# Fitting a helical minibinder to a DUF2442 protein

A methionine lies along one helix of a bacterial DUF2442 domain-containing protein, its flexible, oily side chain set among leucines, an isoleucine and a glutamate. This protein is our target, and the starting design is an 87-residue minibinder with three helices.

Target: MAKLISVSPLGKDKIYLKYDDELEGEYSLVKLMTKLEYKELLDETMFNSVSVCPKTNDVTWSNGNLICKNALHKQLELLQMARNIGLDLNKL

Starting binder: SNYSVKERIKILEEAIKEHKKRLKALKKKLSKKNRKRQLRALKRAIEILESLLEEYKKDPSESLGFLAMRAVKNIAKMFRAVAAAFN

The two are predicted to dock like this:
Amino acid sequence: MAKLISVSPLGKDKIYLKYDDELEGEYSLVKLMTKLEYKELLDETMFNSVSVCPKTNDVTWSNGNLICKNALHKQLELLQMARNIGLDLNKL
Amino acid sequence: SNYSVKERIKILEEAIKEHKKRLKALKKKLSKKNRKRQLRALKRAIEILESLLEEYKKDPSESLGFLAMRAVKNIAKMFRAVAAAFN
């Protein structure tokens, strides 16, 4: 499985991901942030705390919220497959 | 947020089955080489969803369940886009 090299906030509702297999891109968290478990990410200071968890390599925030790095890698792969058919899932 | 882990697994399994059925039907309409790229992308999208389901079964976190369910919706959009391109 690819290792997450970096994650950074992009605006108030997206993250930018880079993996060691050269896969990179933005991913919108708007829909995830509507869920009760992730509502604290609507706070800009909390959102901007996003980082790579040194123990698990997952995406994490200072409140302990976590998203699996492998699931996000698969989301970026899906965005790429959609672009191959002319569909930009980021704009939805 | 309205679905249990068991309900999500069932929904994901049925979605994968339905997407595979749609892919098979689209392949029967394949008569031009320029459609192979689109069909390959749909096949790969189904494989990505299968991988998400397998990870969810092993470790059913809320974020993984949510991302898998969003993938179902996004793959359905991909099928509609390809079907529209066929006519």

Every structure and binding effect described here is predicted by computation, not measured. Each mutant is built on the running best and compared with it.

1. Is complex formation predicted to be favoured or disfavoured by L67S with M78Y? Binder L67 rests against target Y27, A71 and Q75, and M78 against target M81, A82 and I85. Strongly disfavoured. The tyrosine reaches more of the target, while the serine hydrogen-bonds to Q75 but gives up leucine's packing. That lost nonpolar contact may outweigh the gains.

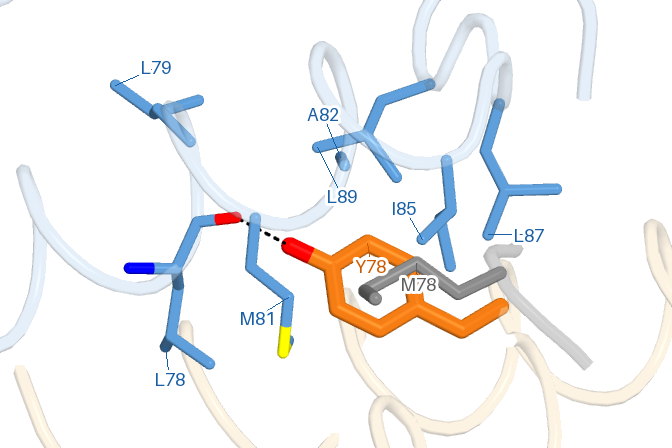
M78Y near target L78, M81 and A82, with the old side chain gray, the new one orange and target residues blue. Only one of the repeated predictions is pictured each time, with dashes for its possible hydrogen bonds; the text counts only contacts that most of the models share.

2. Do S51Y and M78V improve modelled recognition of the target? Binder S51 hydrogen-bonds to target K74, and M78 covers the patch around target M81. No, predicted recognition worsens sharply. The binder cannot be placed reliably, so we can only guess that tyrosine is too bulky or valine too short.

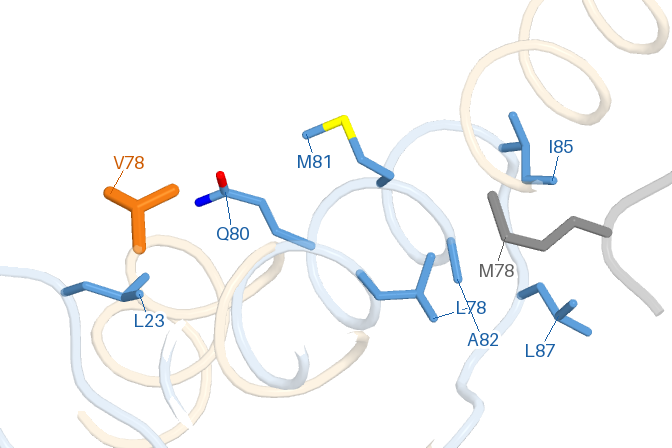
M78V, laid onto the earlier design's pose, near target M81, A82 and I85.

3. Are F66M and M78V tolerated without loss of computed affinity? Binder F66 lies against target K31, L32 and K35, apart from the patch under M78. No, much of the predicted affinity is lost. No dependable arrangement emerges. M78V is shared with the previous mutant, which makes it a suspect without isolating it.

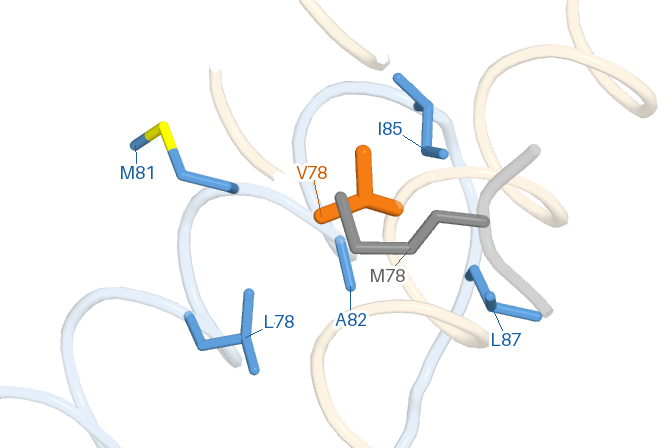
M78V, superposed on the earlier pose, among target L78, M81, I85 and L87.

4. Is the mutant with I48M and E62A a weaker or stronger predicted partner? Binder I48 sits against target K74, E77 and L78, while E62 lies beside the similarly charged target E37. Much weaker, the prediction says. The methionine meets target M81 instead, and the alanine only grazes target K31. Losing the isoleucine's fit probably costs more than easing the repulsion returns.

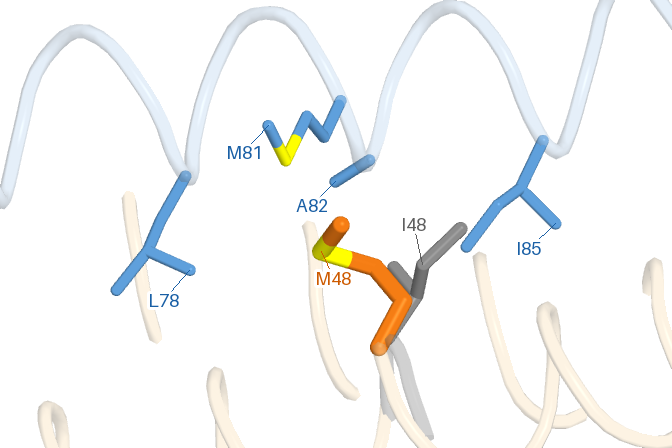
I48M near target L78 and M81, with the old binder laid onto the new pose.

5. How does L52R with E62A stack up against the running best? Binder L52 contacts target A71 and K74, and E62 touches target E37. Far behind on predicted binding. The arginine hydrogen-bonds to target Q75 and the backbone of A71, but binder L67 loses its hold on Q75, and I48 leaves target E77. The new polar contacts seem to displace more useful ones.

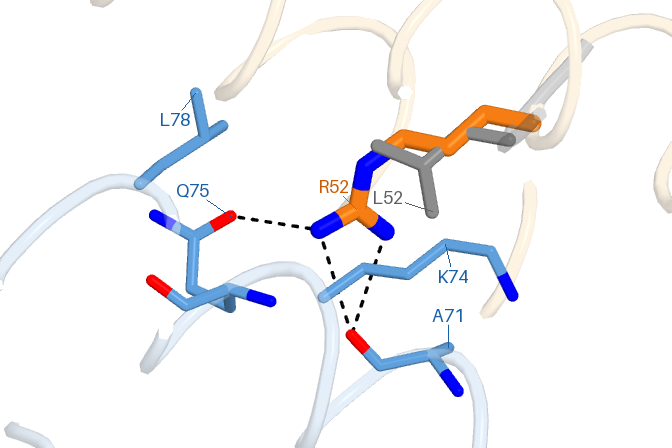
L52R beside target A71, K74 and Q75.

6. Do S51N and A71L favour or disfavour the modelled complex? Binder S51 bonds to target K74, and binder A71 just brushes target Q75 and L78. They are predicted to disfavour it heavily. With no trustworthy placement, the cause is uncertain, though leucine may need more room than the alanine's site offers.

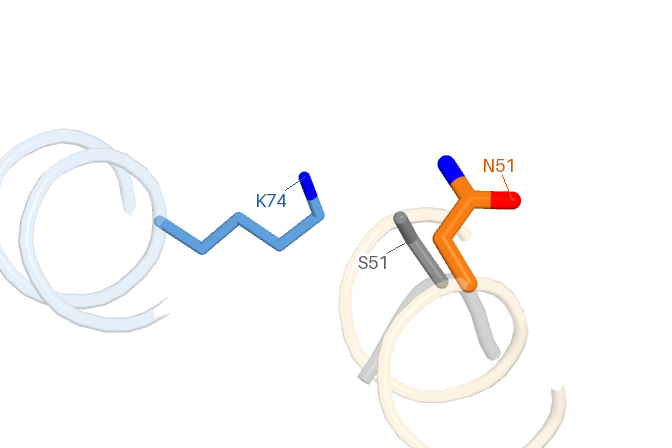
S51N, overlaid on the earlier pose, beside target K74.

7. Does R44H with E55K bring better recognition in the model? Binder R44 forms a salt bridge with target E77, as E55 does with target K74. No, predicted recognition is far worse. The binding geometry is unresolved, but both bridges are plausibly lost: histidine is shorter and mostly neutral, and lysine would repel K74.

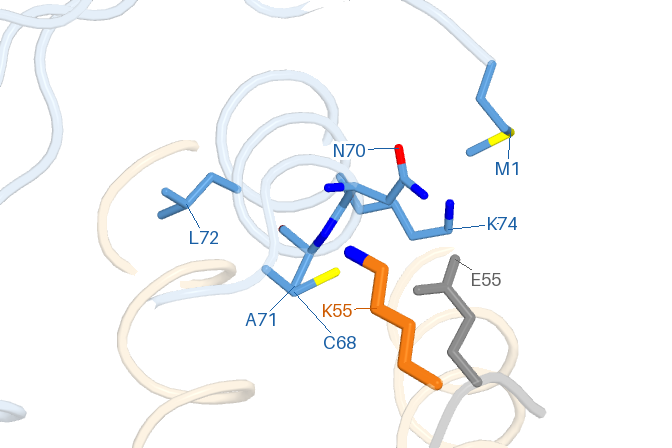
E55K, laid onto the earlier pose, near target N70, A71 and K74.

8. Can the binder take S51D and F66M without losing predicted affinity? The original serine bonds to target K74, and the phenylalanine covers target K31, L32 and K35. No, computed affinity drops steeply. Aspartate near lysine sounds attractive, yet no convincing complex forms. The same happens with tyrosine and asparagine at position 51, hinting that the small serine matters, although each comes with a second mutation.

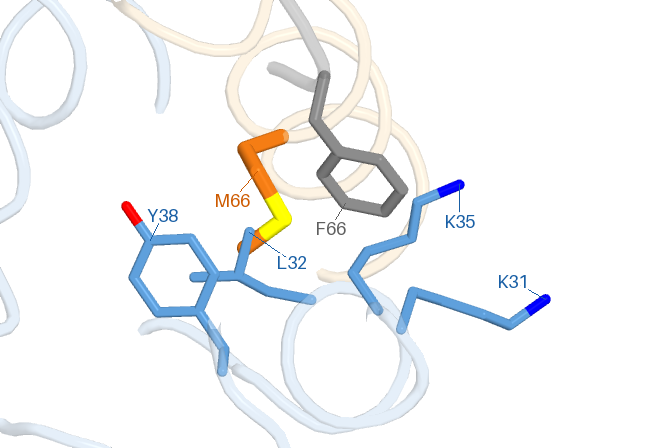
F66M, superposed on the earlier pose, near target K31, L32 and K35.

9. Do I75V and K77M make a weaker or stronger partner in the model? Binder I75 touches target L78, and K77 touches target L92. Apparently neither: predicted binding is about the same, so the starting design stays. Both replacements keep those contacts, suggesting some freedom in side-chain choice here.

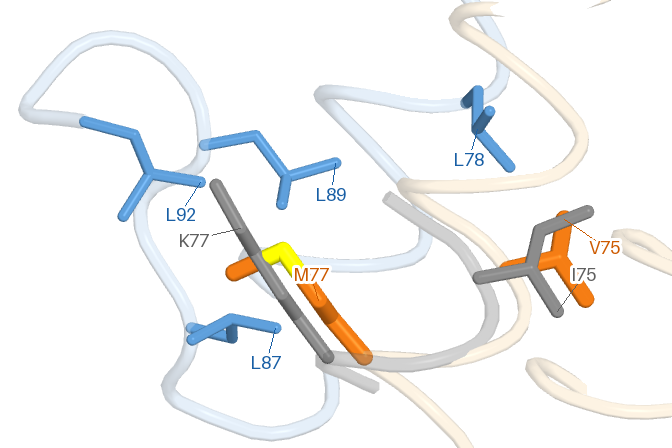
K77M and I75V with target L78, L89 and L92.

10. Where does S63A with R70E stand against the running best? Binder S63 nestles against target Y38 and I67, while R70 puts its positive charge beside target K31. Ahead on predicted binding, and both mutations carry forward. A63 keeps the same neighbours, and E70 makes a salt bridge with K31. The gain could come from a nonpolar side chain in a nonpolar spot, from turning repulsion into attraction, or both.

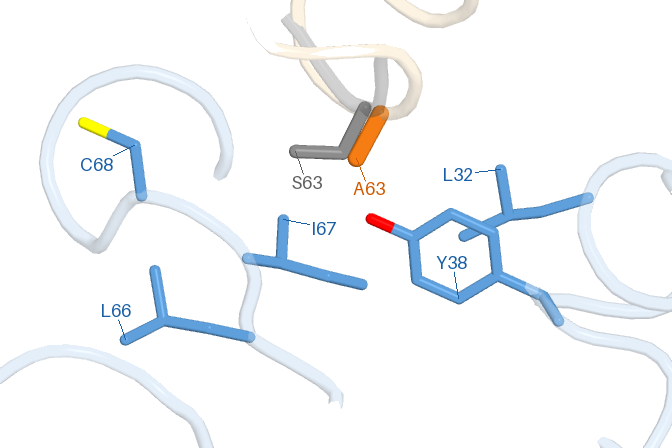
S63A beside target L32, Y38 and I67.

11. Is the computed complex favoured or disfavoured by L64R and M78K? Binder L64 skims target A71, and M78 now contacts target M81, A82, I85 and L87. Disfavoured. The arginine reaches target C68, and the lysine bonds to the backbone of target L78 but retains only M81 of the old neighbours. A charged tip probably suits this oily patch poorly.

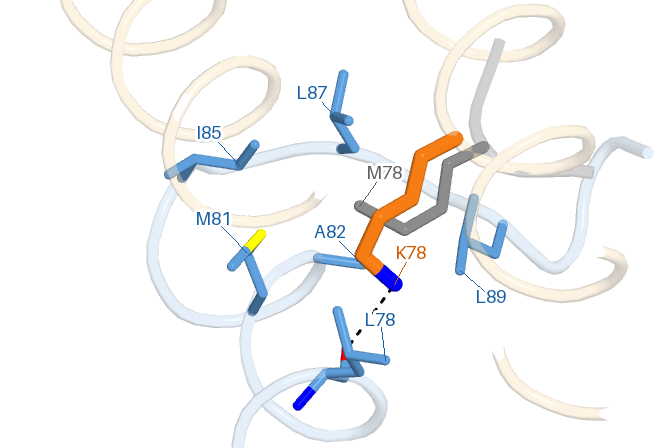
M78K among target L78, M81, A82 and I85.

12. Do S1W and R37S confer improved predicted recognition? Binder S1 hardly reaches target K35, and R37 hydrogen-bonds to the backbone of target N84. No, it is essentially unaffected, and neither mutation is kept. The tryptophan stays marginal and the serine has no lasting contact, so that hydrogen bond looks dispensable.

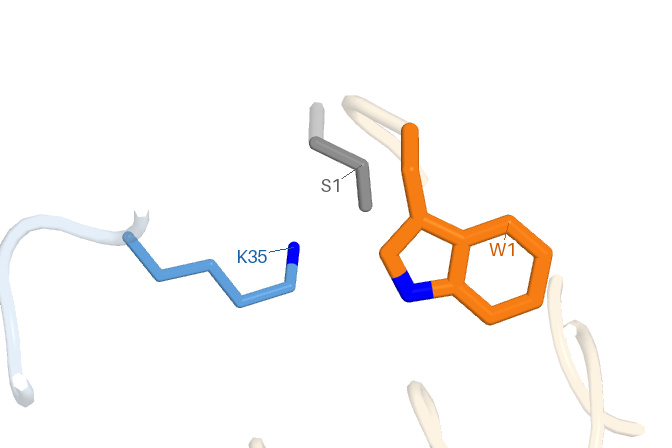
S1W near target K35.

13. Are F66V and F86N tolerated with predicted affinity intact? Binder F66 leans on target K31, L32 and K35, whereas F86, in a loop, has no regular partner on the target. Yes, and computed affinity even improves, making this the running best. Valine keeps the same neighbours and N86 stays unengaged. Binder A63 gains target L32 and L67 gains target L72, while E70 trades its salt bridge for simple contact with K31. A compact residue at 66 may let the helix settle closer, though F86N could contribute too.

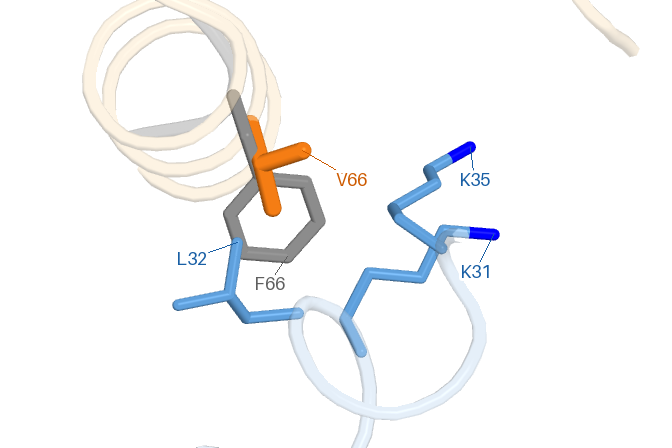
F66V against target K31, L32 and K35.

14. Is E62F with A63N expected to give a weaker or stronger partner? Binder E62 now rests on target K35, and A63 on target L32, Y38 and I67. Weaker, by prediction. The phenylalanine adds target E37 and Y38, and the asparagine bonds to the backbone of target L66 and C68. However, position 63 loses L32 and binder V66 loses target K31, so the extra bulk may unseat the helix.

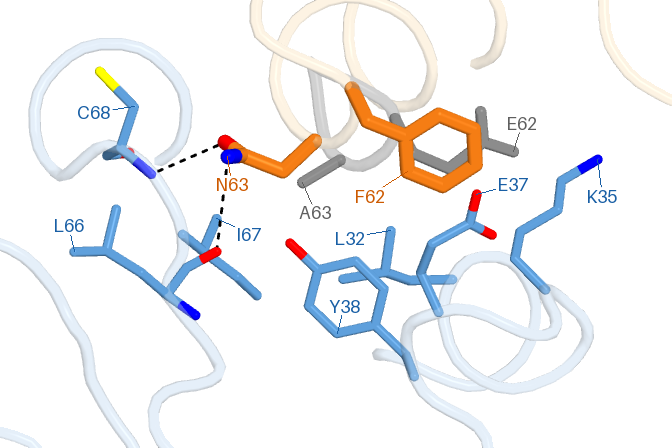
A63N and E62F near target K35, Y38, L66 and C68.

15. How does K36R with P60K compare with the running best? Neither binder residue, K36 in the second helix or P60 in a loop, touches the target consistently. Roughly level on predicted binding, so the running best stands. The replacements stay out of contact too, which probably explains the tie.

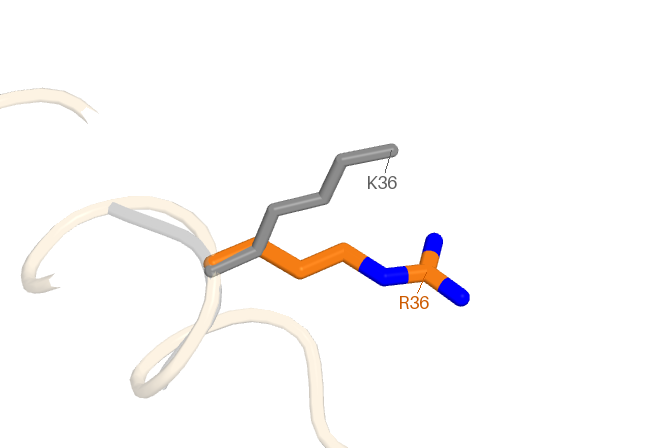
K36R, with no target residue near enough to draw.

16. Do Q38A and I48Y help or hinder predicted complex formation? Binder Q38 lies on target I85, and I48 spans target K74, E77 and L78. They hinder it. The alanine scarcely reaches I85. The tyrosine bonds to E77 and meets target M81 but leaves K74 and L78, and binder R44 loses its salt bridge. As with methionine, a longer side chain at 48 seems to fit less well.

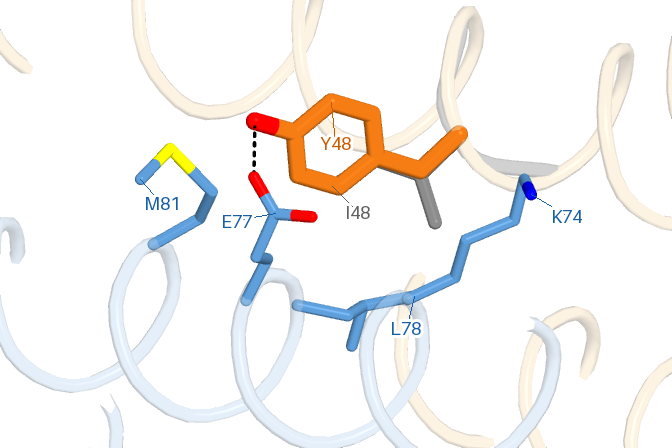
I48Y with target K74, E77, L78 and M81.

17. Is modelled recognition improved by A41G and E62D? Binder A41 touches target M81, and E62 touches target K35. No, it worsens. Glycine nearly loses M81, and aspartate sits close to the negative target E37. Reduced packing, a floppier helix and charge repulsion are all plausible causes.

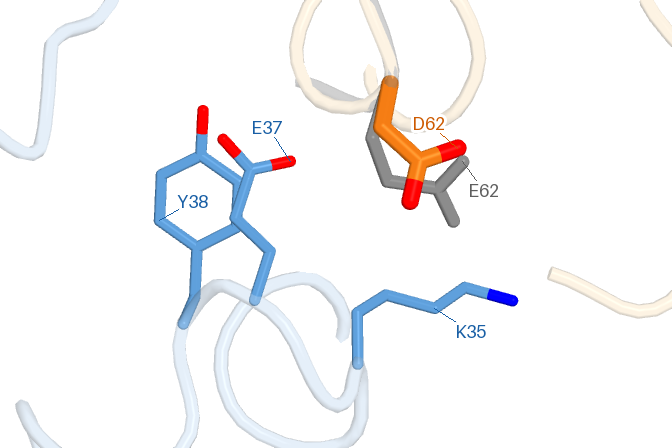
E62D near target K35, E37 and Y38.

18. Is the mutant with Q38F and L64E a weaker or stronger computed partner? Binder Q38 contacts target I85, and L64 only grazes target A71. Stronger, it appears from the prediction, and both mutations are kept. F38 rests on I85, now joined by binder V82, while E64 merely brushes target C68 and A71. Better nonpolar cover for I85 is a reasonable explanation, though replacing a little-used leucine with a polar residue may also help.

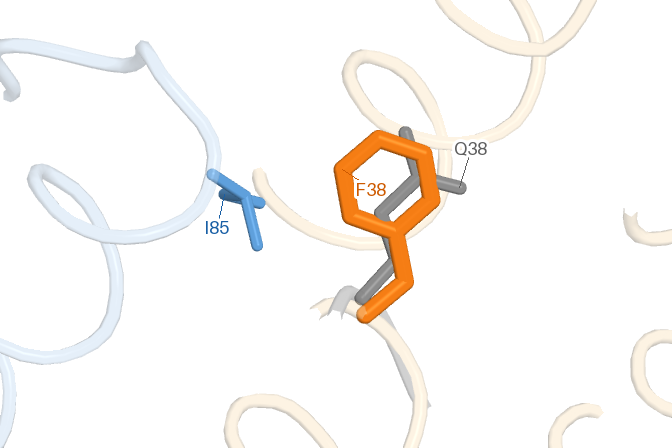
Q38F beside target I85.

The overall best design carries Q38F, S63A, L64E, F66V, R70E and F86N. Its predicted binding is far better than the starting design's, and its interface is modelled with confidence.

Final binder: SNYSVKERIKILEEAIKEHKKRLKALKKKLSKKNRKRFLRALKRAIEILESLLEEYKKDPSEAEGVLAMEAVKNIAKMFRAVAAANN

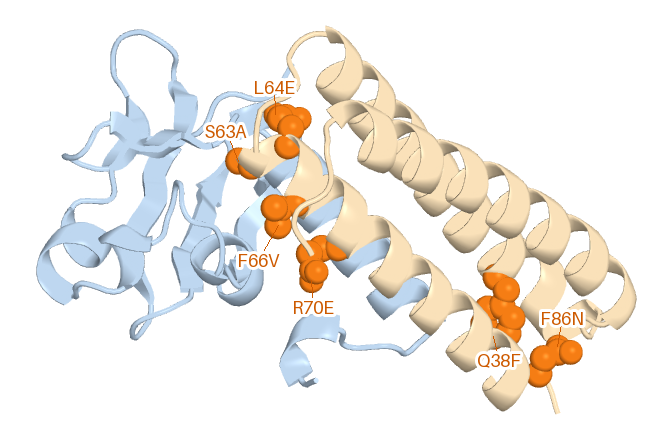
The final complex, with the target pale blue, the binder pale orange and side chains that differ from the start as orange spheres.

So what does this target want? The predictions favour nonpolar cover for the patch around its M81 and I85, supplied by binder F38, A41, M78 and V82. They also favour keeping binder I48, L52 and L67 as aliphatic side chains against the target helix from A71 to L78. Near target L32, compact nonpolar residues do well, with alanine at binder position 63 and valine at 66.

Among polar residues, the favoured design keeps binder R44 paired with target E77, a small serine at 51 bonded to target K74, and glutamate at 62. It also offers target K31 a glutamate at 70 in place of arginine.

Because the mutations come in pairs, these preferences are inferences. Still, the predictions argue against longer side chains at binder position 48, positive charges at 52 or 78, and above all new hydrogen bonds bought at the expense of existing nonpolar packing.